The target is an NADPH-dependent FMN reductase-like domain-containing protein from unclassified Armatimonadota: MHILGLAGSARRESLNRHLLKYLLGEIQSRGHQTETFEFSEVPLPLYDGDLEAESGLPDEVLQLRSAILAADAVVITSPEFNASITPLLKNAIDWASRTDQETGQANVWAGKVVMLAGASPGGLGGLRALRVVREVLNEVMAITVPQQVSVGGGLSAYGPDGQLANERTKALSDGAITAFLQMAERLKA

The starting binder is a nanobody: QVQLQESGGGLVQAGGSLRLSCAASGRTLSGYVMGWFRQAPGKEREFVAAVNARGDSTYYADSVKGRFTISRDNAKNTVFLQMNSLKPEDTAVYYCAGRPGYDVTLTGKRRIYWGKGTQVTVSS

Structure prediction before any mutation:
């Protein structure tokens, strides 16, 4: 399968970009193709209905939409901003949910299988934000699997080999990846 | 903005093979339809091949079907054209091209980003 990763932060050195790289690496080791969409390289304007009405979807939005459409399933990592979704991720979801009037392509989230993950320096691993992200994705008709990954403790969560050092966290991560890939495969067929 | 740079062109005898590469910089090719065009001296630029963003749907001009293969490696931000059973008629400057999009055609109203081209010459 082709799996797309989205990090909900554009910061170059973020825990959530590190977690995304880890999860995509594990997915790739299982024989799937993986790709990251880099918001730092493809910045989206803030959603503006007047901008959309005057100019249609920006090229950056079209690029994001095309990447989502091309993927069998999506992994989203999100930090916690005020116990909630980041402005970047909310904006990306909002833009990608619009209909492309030039082609008639509707909301690209509809029916897309999604796995959520979060990382933080503290103990919660972004858990509060993931609840909000799940609600937003449900509204745009994405299929978010119940299994999610929360990684606390910052970079200390990883051993010298780059694997998650805590056995329970690793087992939950492996189980979440398995459930995610199984759901995507079954809905593809 | 995406910048495209072709390589792998050169002189080859008829019946030979070449592999063209197109490296992208400045932006990832995630979500891009990518393709190859060619232009012989005194002729219009013509479509050769295209590949969709995920790399699993391809489209070829009739003149190259069965001889040319387009592929992509999104992790390396690179697109390839494997050219086999080359003919003198394949002599042209080959251009990498791309844009955001959902299909395998590189036509329409939206801007196409072009590489600088690489010369392929097939001798008799």
């Amino acid at each position: 399968m082709h799996i797309l990763g989205l990090a909900g932060s554009a910061r170059r050195e973020s825990l959530n970009r590190h977690l995304l790289k880890y999860l995509l690496g594990e997915i790739q080791s299982r024989g799937h193709q993986t790709e990251t969409f880099e918001f730092s390289e493809v910045p989206l304007p803030l959603y503006d209905g007047d901008l959309e009405a005057e100019s249609g979807l920006p090229d950056e939005v079209l690029q994001l939409r095309s990447a989502i459409l091309a993927a069998d399933a999506v992994v989203i990592t999100s930090p916690e901003f005020n116990a909630s979704i980041t402005p970047l991720l909310k904006n990306a979801i909002d833009w990608a949910s619009r209909t492309d009037q030039e082609t008639g392509q509707a909301n690209v989230w509809a029916g897309k299988v999604v796995m959520l993950a979060g990382a933080s320096p503290g103990g919660l691993g972004g858990l509060r934000a993931l609840r909000v992200v799940r609600e937003v994705l449900n509204e745009v008709m994405a299929i978010t699997v119940p299994q999610q990954v929360s990684v606390g403790g910052g970079l200390s969560a990883y051993g010298p080999d780059g694997q998650l050092a805590n056995e329970r966290t690793k087992a939950l991560s492996d189980g979440a990846i398995t459930a995610f890939l199984q759901m995507a495969e079954r809905l593809k067929a | 903005q995406v910048q495209l740079q072709e390589s792998g062109g050169g002189l080859v005898q008829a019946g030979g093979s070449l592999r063209l590469s197109c490296a992208a910089s400045g932006r990832t090719l995630s979500g891009y339809v990518m393709g190859w065009f060619r232009q012989a001296p005194g002729k219009e630029r013509e479509f050769v091949a295209a590949v969709n963003a995920r790399g699993d749907s391809t489209y070829y001009a009739d003149s190259v079907k069965g001889r040319f293969t387009i592929s992509r490696d999104n992790a390396k931000n690179t697109v390839f054209l494997q050219m086999n059973s080359l003919k003198p008629e394949d002599t042209a400057v080959y251009y990498c091209a791309g844009r955001p999009g959902y299909d395998v055609t590189l036509t329409g109203k939206r801007r196409i980003y072009w590489g600088k081209g690489t010369q392929v010459t097939v001798s008799s």

The site centers on a target helix bearing D59, E60, L62, Q63, S66, L69 and A70, flanked by strand residues H2, E35 and F37 and loop residues E41, D72, D100 and E102. Numbering runs sequentially along each chain, without an antibody scheme. All structures and binding effects here are computed, not measured.

## Mutant 1

G31R with R110M appears to impair binding in the model. No reliable pose emerges. In CDR1, G31 lies against the target helix, where arginine may not fit. In CDR3, methionine cannot keep R110's salt bridges to target D100 and E102.

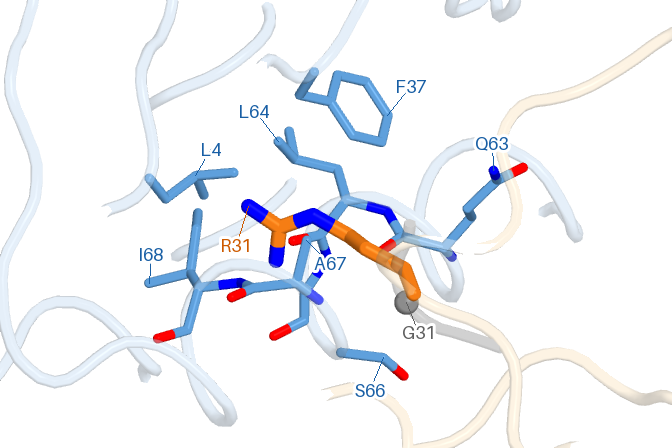
G31R overlaid on the earlier pose near target Q63, S66 and A67, with old side chains gray, new ones orange and target residues blue. In every panel, a dashed line is a polar contact in that particular model; the text counts only contacts that most of the models share.

## Mutant 2

Predicted binding by the S30N, A53D, R110S variant trails that of the starting design. Its pose is uncertain. S30 had hydrogen-bonded to target E35, and CDR2's A53 had grazed target A70. R110's salt bridges are again forfeited, a plausible shared cause.

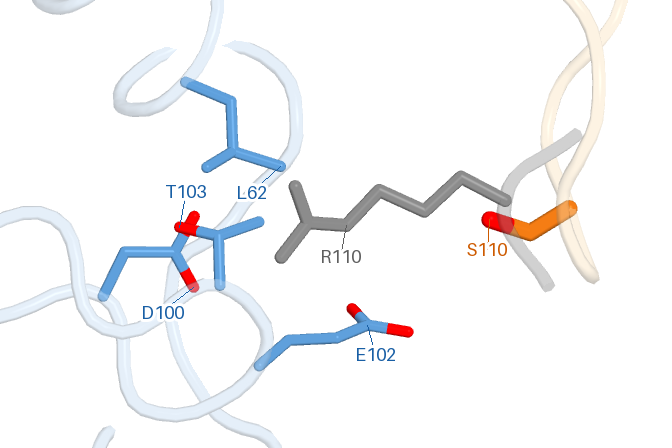
R110S overlaid on the earlier pose near target L62, D100 and E102.

## Mutant 3

The S30K, G101D, I112L variant is a better predicted binder than the starting design. Position 30 trades its hydrogen bond to target E35 for a salt bridge to target E41, which may explain the gain, although the pose also shifts. D101 keeps glycine's backbone bond to target S66, and position 112 still makes no lasting contact. All three swaps carry forward.

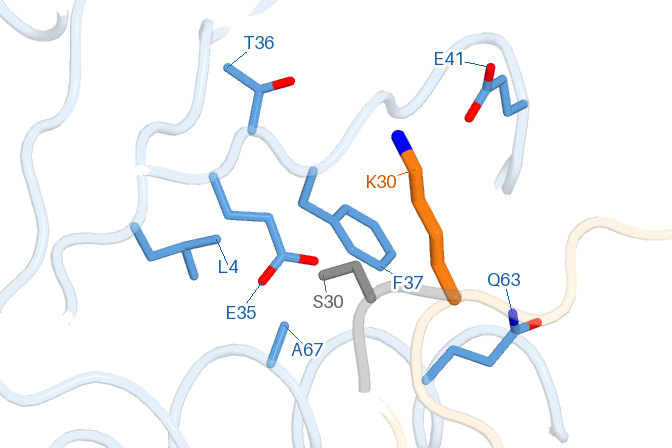
S30K near target E35, F37 and E41.

## Mutant 4

D56N, D101Y and Y113K together are predicted to reduce affinity sharply. The model cannot place this mutant. D56 only brushed target H2, so likelier causes are crowding at 101, beside target S66, or losing Y113's hydrogen bond and packing with target D59.

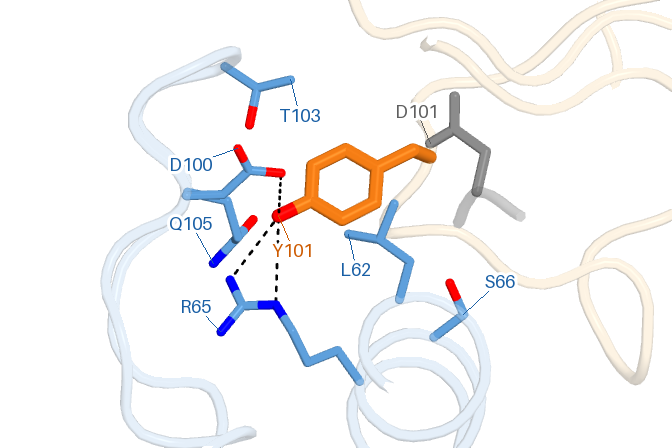
D101Y near target R65, S66 and D100.

## Mutant 5

With T28S, P100L and Y102L, the nanobody is expected to bind much more weakly than the best design so far. No dependable pose results. Serine could retain T28's backbone bond to target Q63. Suspicion falls more on CDR3, where P100 rested on target D59, L62 and Q63, and Y102 on target L69 and A70.

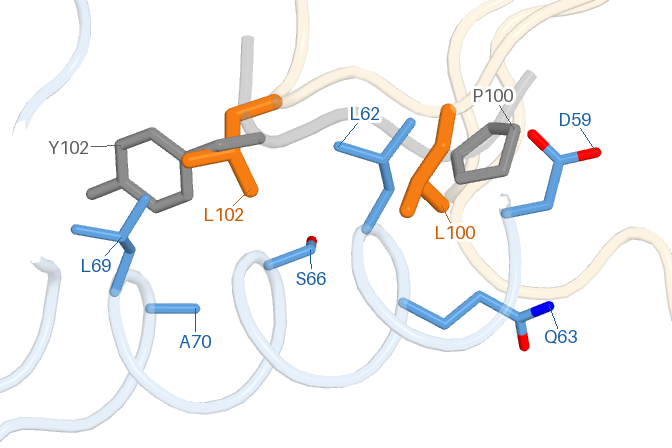
P100L and Y102L near target L62, Q63 and L69.

## Mutant 6

Set against the best design so far, the Y32T, P100N, Y113N variant binds far more weakly in the model. Its placement is unresolved. Y32 and P100 both packed against target Q63, and Y113 against target D59. Small polar replacements probably cover this helix less well.

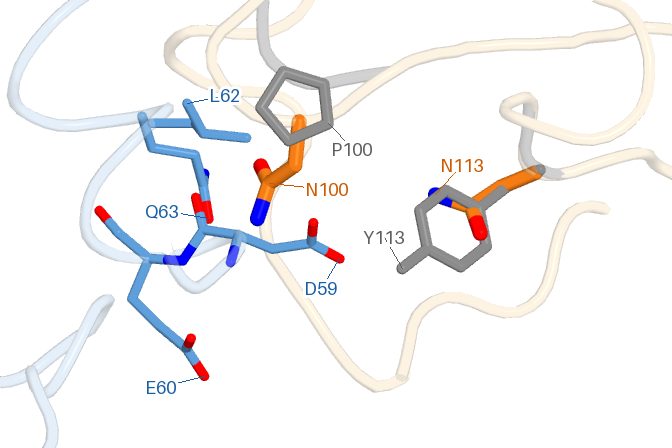
P100N and Y113N overlaid on the earlier pose near target D59, L62 and Q63.

## Mutant 7

A53T, D56I and P100Y appear to impair predicted binding severely. Again the pose is unreliable. The two CDR2 positions had little contact to lose. Every mutant replacing P100 has fared badly so far, suggesting that its compact, rigid ring shapes CDR3 against the helix.

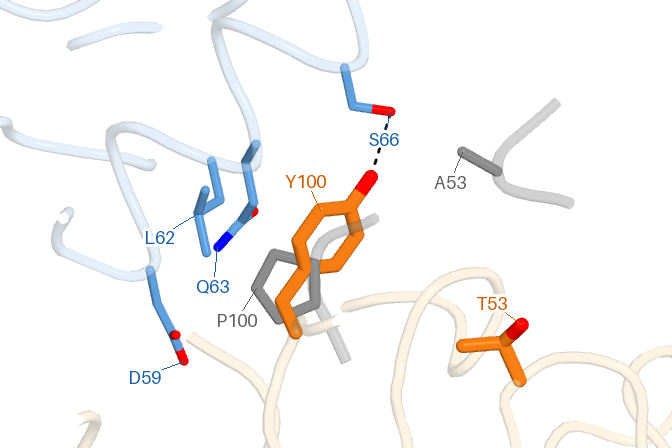
P100Y and A53T near target L62, Q63 and S66.

## Mutant 8

Predicted binding by the T28I, K30L, Y32F variant far surpasses that of the best design so far. L30 gives up lysine's salt bridge and nestles against target E35, F37 and A67. Burying leucine on this largely nonpolar patch plausibly outweighs an exposed charge pair, though no swap is isolated. I28 and L30 keep their backbone bonds to target Q63, and F32 packs there as tyrosine did.

Elsewhere, binder R27 exchanges its salt bridge to target E60 for a hydrogen bond to Q63, and binder R54 pairs with target D72. All three swaps are kept.

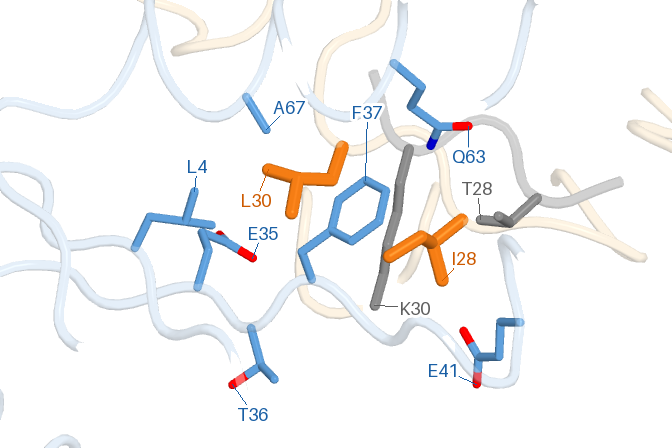
K30L and T28I near target E35, F37, Q63 and A67.

## Mutant 9

I28V, L30Y and G31L are computed to be strongly affinity-reducing. L31 reaches target F37, Q63 and A67, but positions 28 and 30 lose their steady contacts, including the backbone bonds to Q63. Added bulk probably pushes CDR1 out of register.

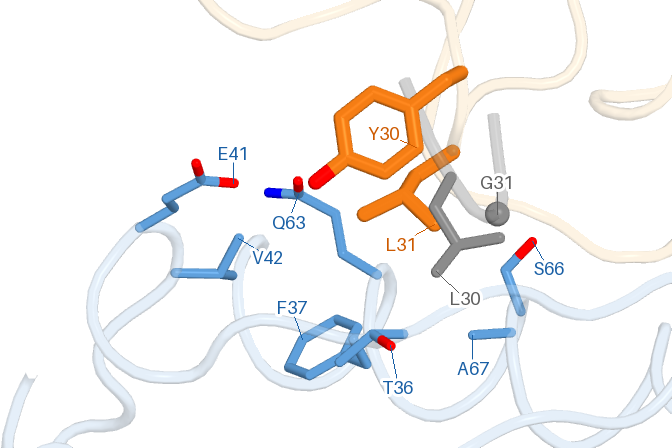
L30Y and G31L near target F37, Q63 and A67.

## Mutant 10

Carrying I28H, L29Q and G31F, the nanobody is predicted to bind much more weakly than the best design so far. F31 packs against target L4, F37 and A67, while binder L30 loses F37 and its backbone bond to target Q63. H28 lies on target E41 and V42 instead of bonding to Q63, and Q29 loses leucine's faint contact. A large residue at 31 again seems to displace its neighbor.

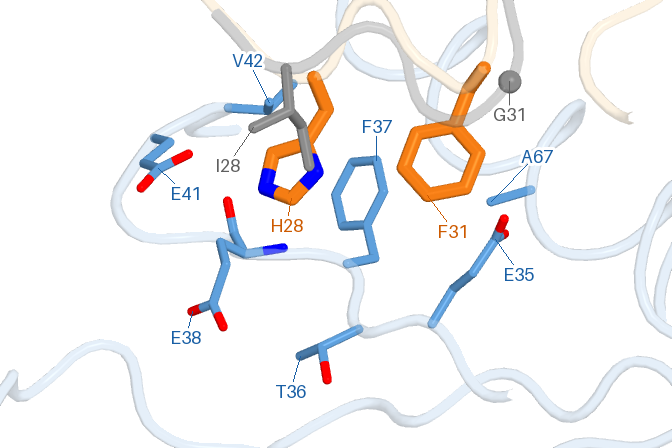
G31F and I28H near target F37, E41, V42 and A67.

## Mutant 11

Compared with the best design so far, the F32I, Y102S variant binds far more weakly in the prediction. It finds no convincing pose. F32 covered target Q63, while Y102 hydrogen-bonded to target R65 and packed against S66, L69, T103 and Q105. Serine is probably too short to substitute.

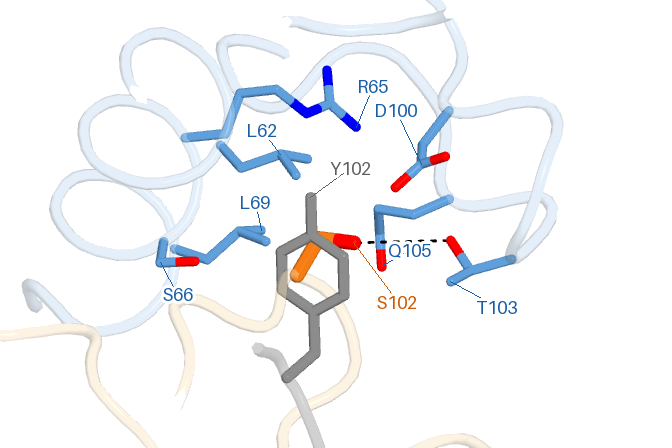
Y102S near target R65, S66 and L69.

## Mutant 12

L29P, Y102N and L112I appear to impair modelled binding greatly. The pose is undetermined. L29 and L112 had little or no target contact, but proline may distort CDR1. Asparagine at 102 offers polarity without tyrosine's broad packing surface.

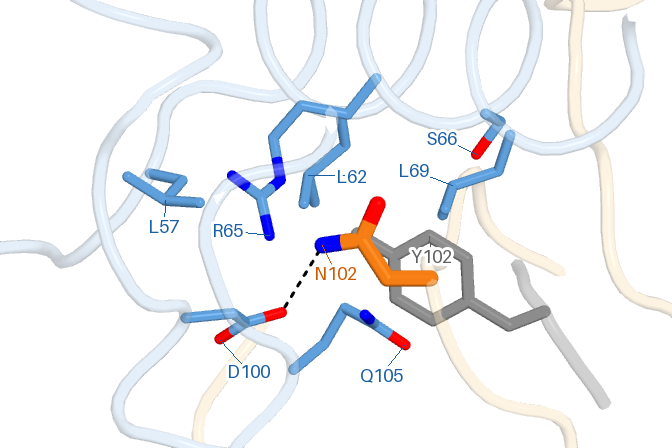
Y102N near target R65, L69 and Q105.

## Mutant 13

Predicted binding by the A53T, Y113N variant surpasses that of the best design so far. The contacts do not explain why: T53 only grazes target S66 and A70, and N113 loses tyrosine's hydrogen bond to target D59. Both swaps carry forward. Their success here suggests that their companion swaps caused the losses in mutants 6 and 7.

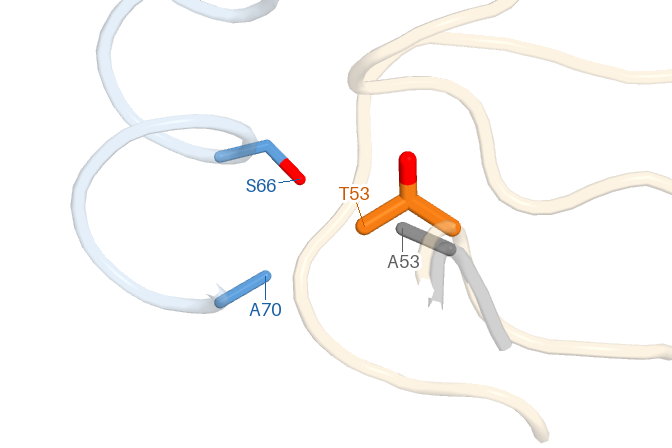
A53T near target S66 and A70.

## Mutant 14

The R27T, L29K, T53I variant is a far worse predicted binder than the best design so far. No trustworthy pose is found. Positions 29 and 53 touched the target only lightly, so the clearest loss is R27's salt bridge to target E60 and hydrogen bond to Q63.

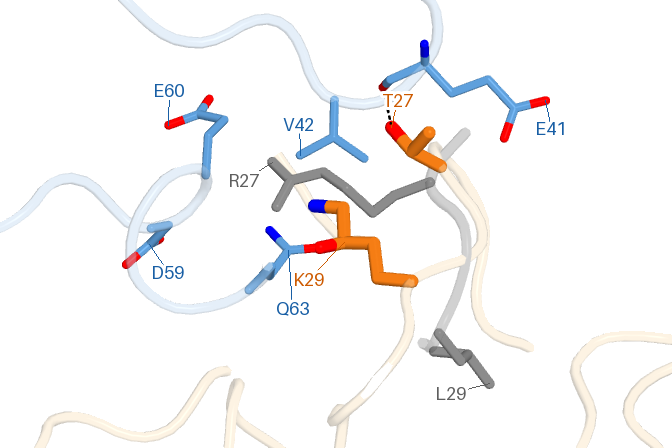
R27T and L29K near target E60 and Q63.

## Mutant 15

L30P, G31S and Y102E are expected to reduce affinity steeply. The model settles on no pose. Proline lacks the backbone NH of L30 and its reach toward target F37, while serine may disturb G31's backbone bond to target S66. Glutamate removes Y102's ring and brings negative charge near target D100, its former hydrogen-bond partner.

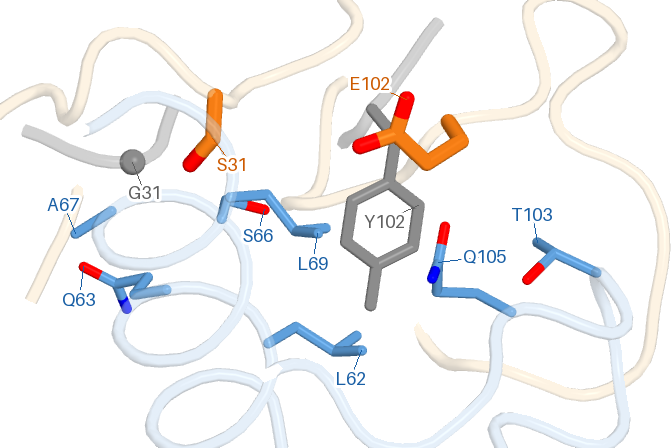
Y102E and G31S near target S66, A67 and L69.

## Mutant 16

With R54T, D101S and Y102F, the nanobody binds much more weakly in the model than the best design so far. T54 still packs on target H2 but loses arginine's hydrogen bonds to H2 and A70 and its salt bridge to D72. F102 packs against target L69 and A70 but, lacking the hydroxyl, cannot bond to R65 or D100. S101 keeps the backbone bond to target S66, so the other two swaps look costlier.

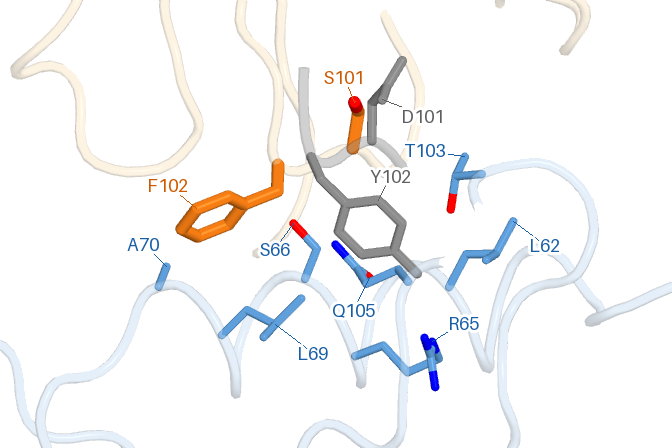
Y102F and D101S near target R65, S66 and L69.

## Mutant 17

Next to the best design so far, the L30G, R54Q, P100Y variant is predicted to bind far more weakly. Its pose cannot be established. The swaps remove L30's packing on target F37, R54's charge beside target D72 and P100's fit against the helix. Any could be responsible.

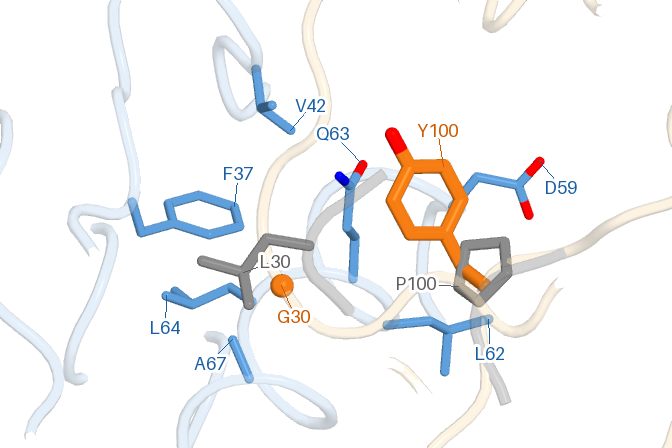
L30G and P100Y overlaid on the earlier pose near target F37, L62 and Q63.

## Mutant 18

D101T with K109R appears to impair predicted binding. T101 retains the backbone bond to target S66, and R109 loses only lysine's glancing contact with target E102. However, binder Y102 loses its hold on target R65 and S66, perhaps because branched threonine reshapes the loop.

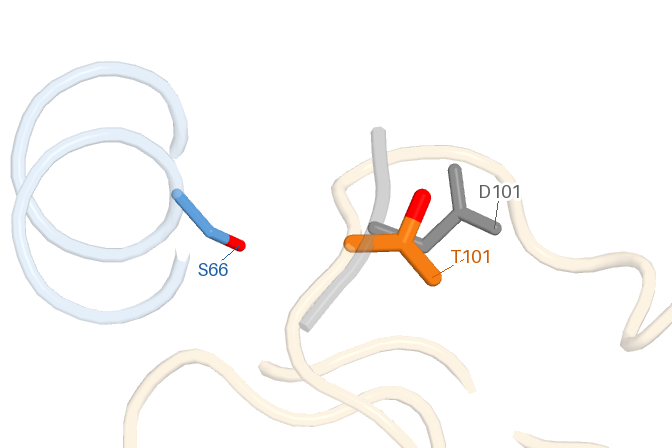
D101T near target S66.

## What this target wants

The best design overall is mutant 13, which carries T28I, S30L, Y32F, A53T, G101D, I112L and Y113N: QVQLQESGGGLVQAGGSLRLSCAASGRILLGFVMGWFRQAPGKEREFVAAVNTRGDSTYYADSVKGRFTISRDNAKNTVFLQMNSLKPEDTAVYYCAGRPDYDVTLTGKRRLNWGKGTQVTVSS

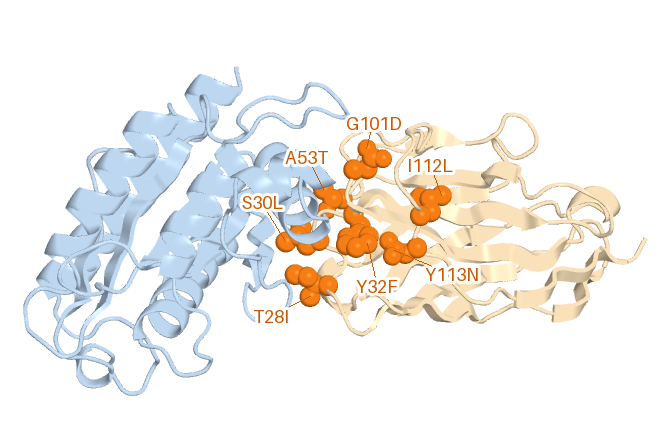
The final complex, with the target pale blue, the binder pale orange and changed side chains as orange spheres.

Its pose is confidently modelled, and it is predicted to bind far better than the start. Because swaps always came in groups, lessons about single positions remain inferences.

In CDR1, the predictions favor leucine at 30 against target F37 and A67, isoleucine at 28 against target E41 and V42, and an aromatic ring at 32 over target Q63. Glycine at 31 seems to leave room for backbone bonds to target Q63 and S66. In CDR3, they favor proline at 100 against the helix, aspartate at 101, and tyrosine at 102, whose ring covers target L69 while its hydroxyl reaches R65 and D100. Binder arginines 27, 54 and 110 meet target E60, D72 and D100, respectively, and framework N74 bonds to target E35.

The predictions argue against bulk at 31, proline at 29 or 30, replacing P100 or Y102, and removing those arginines.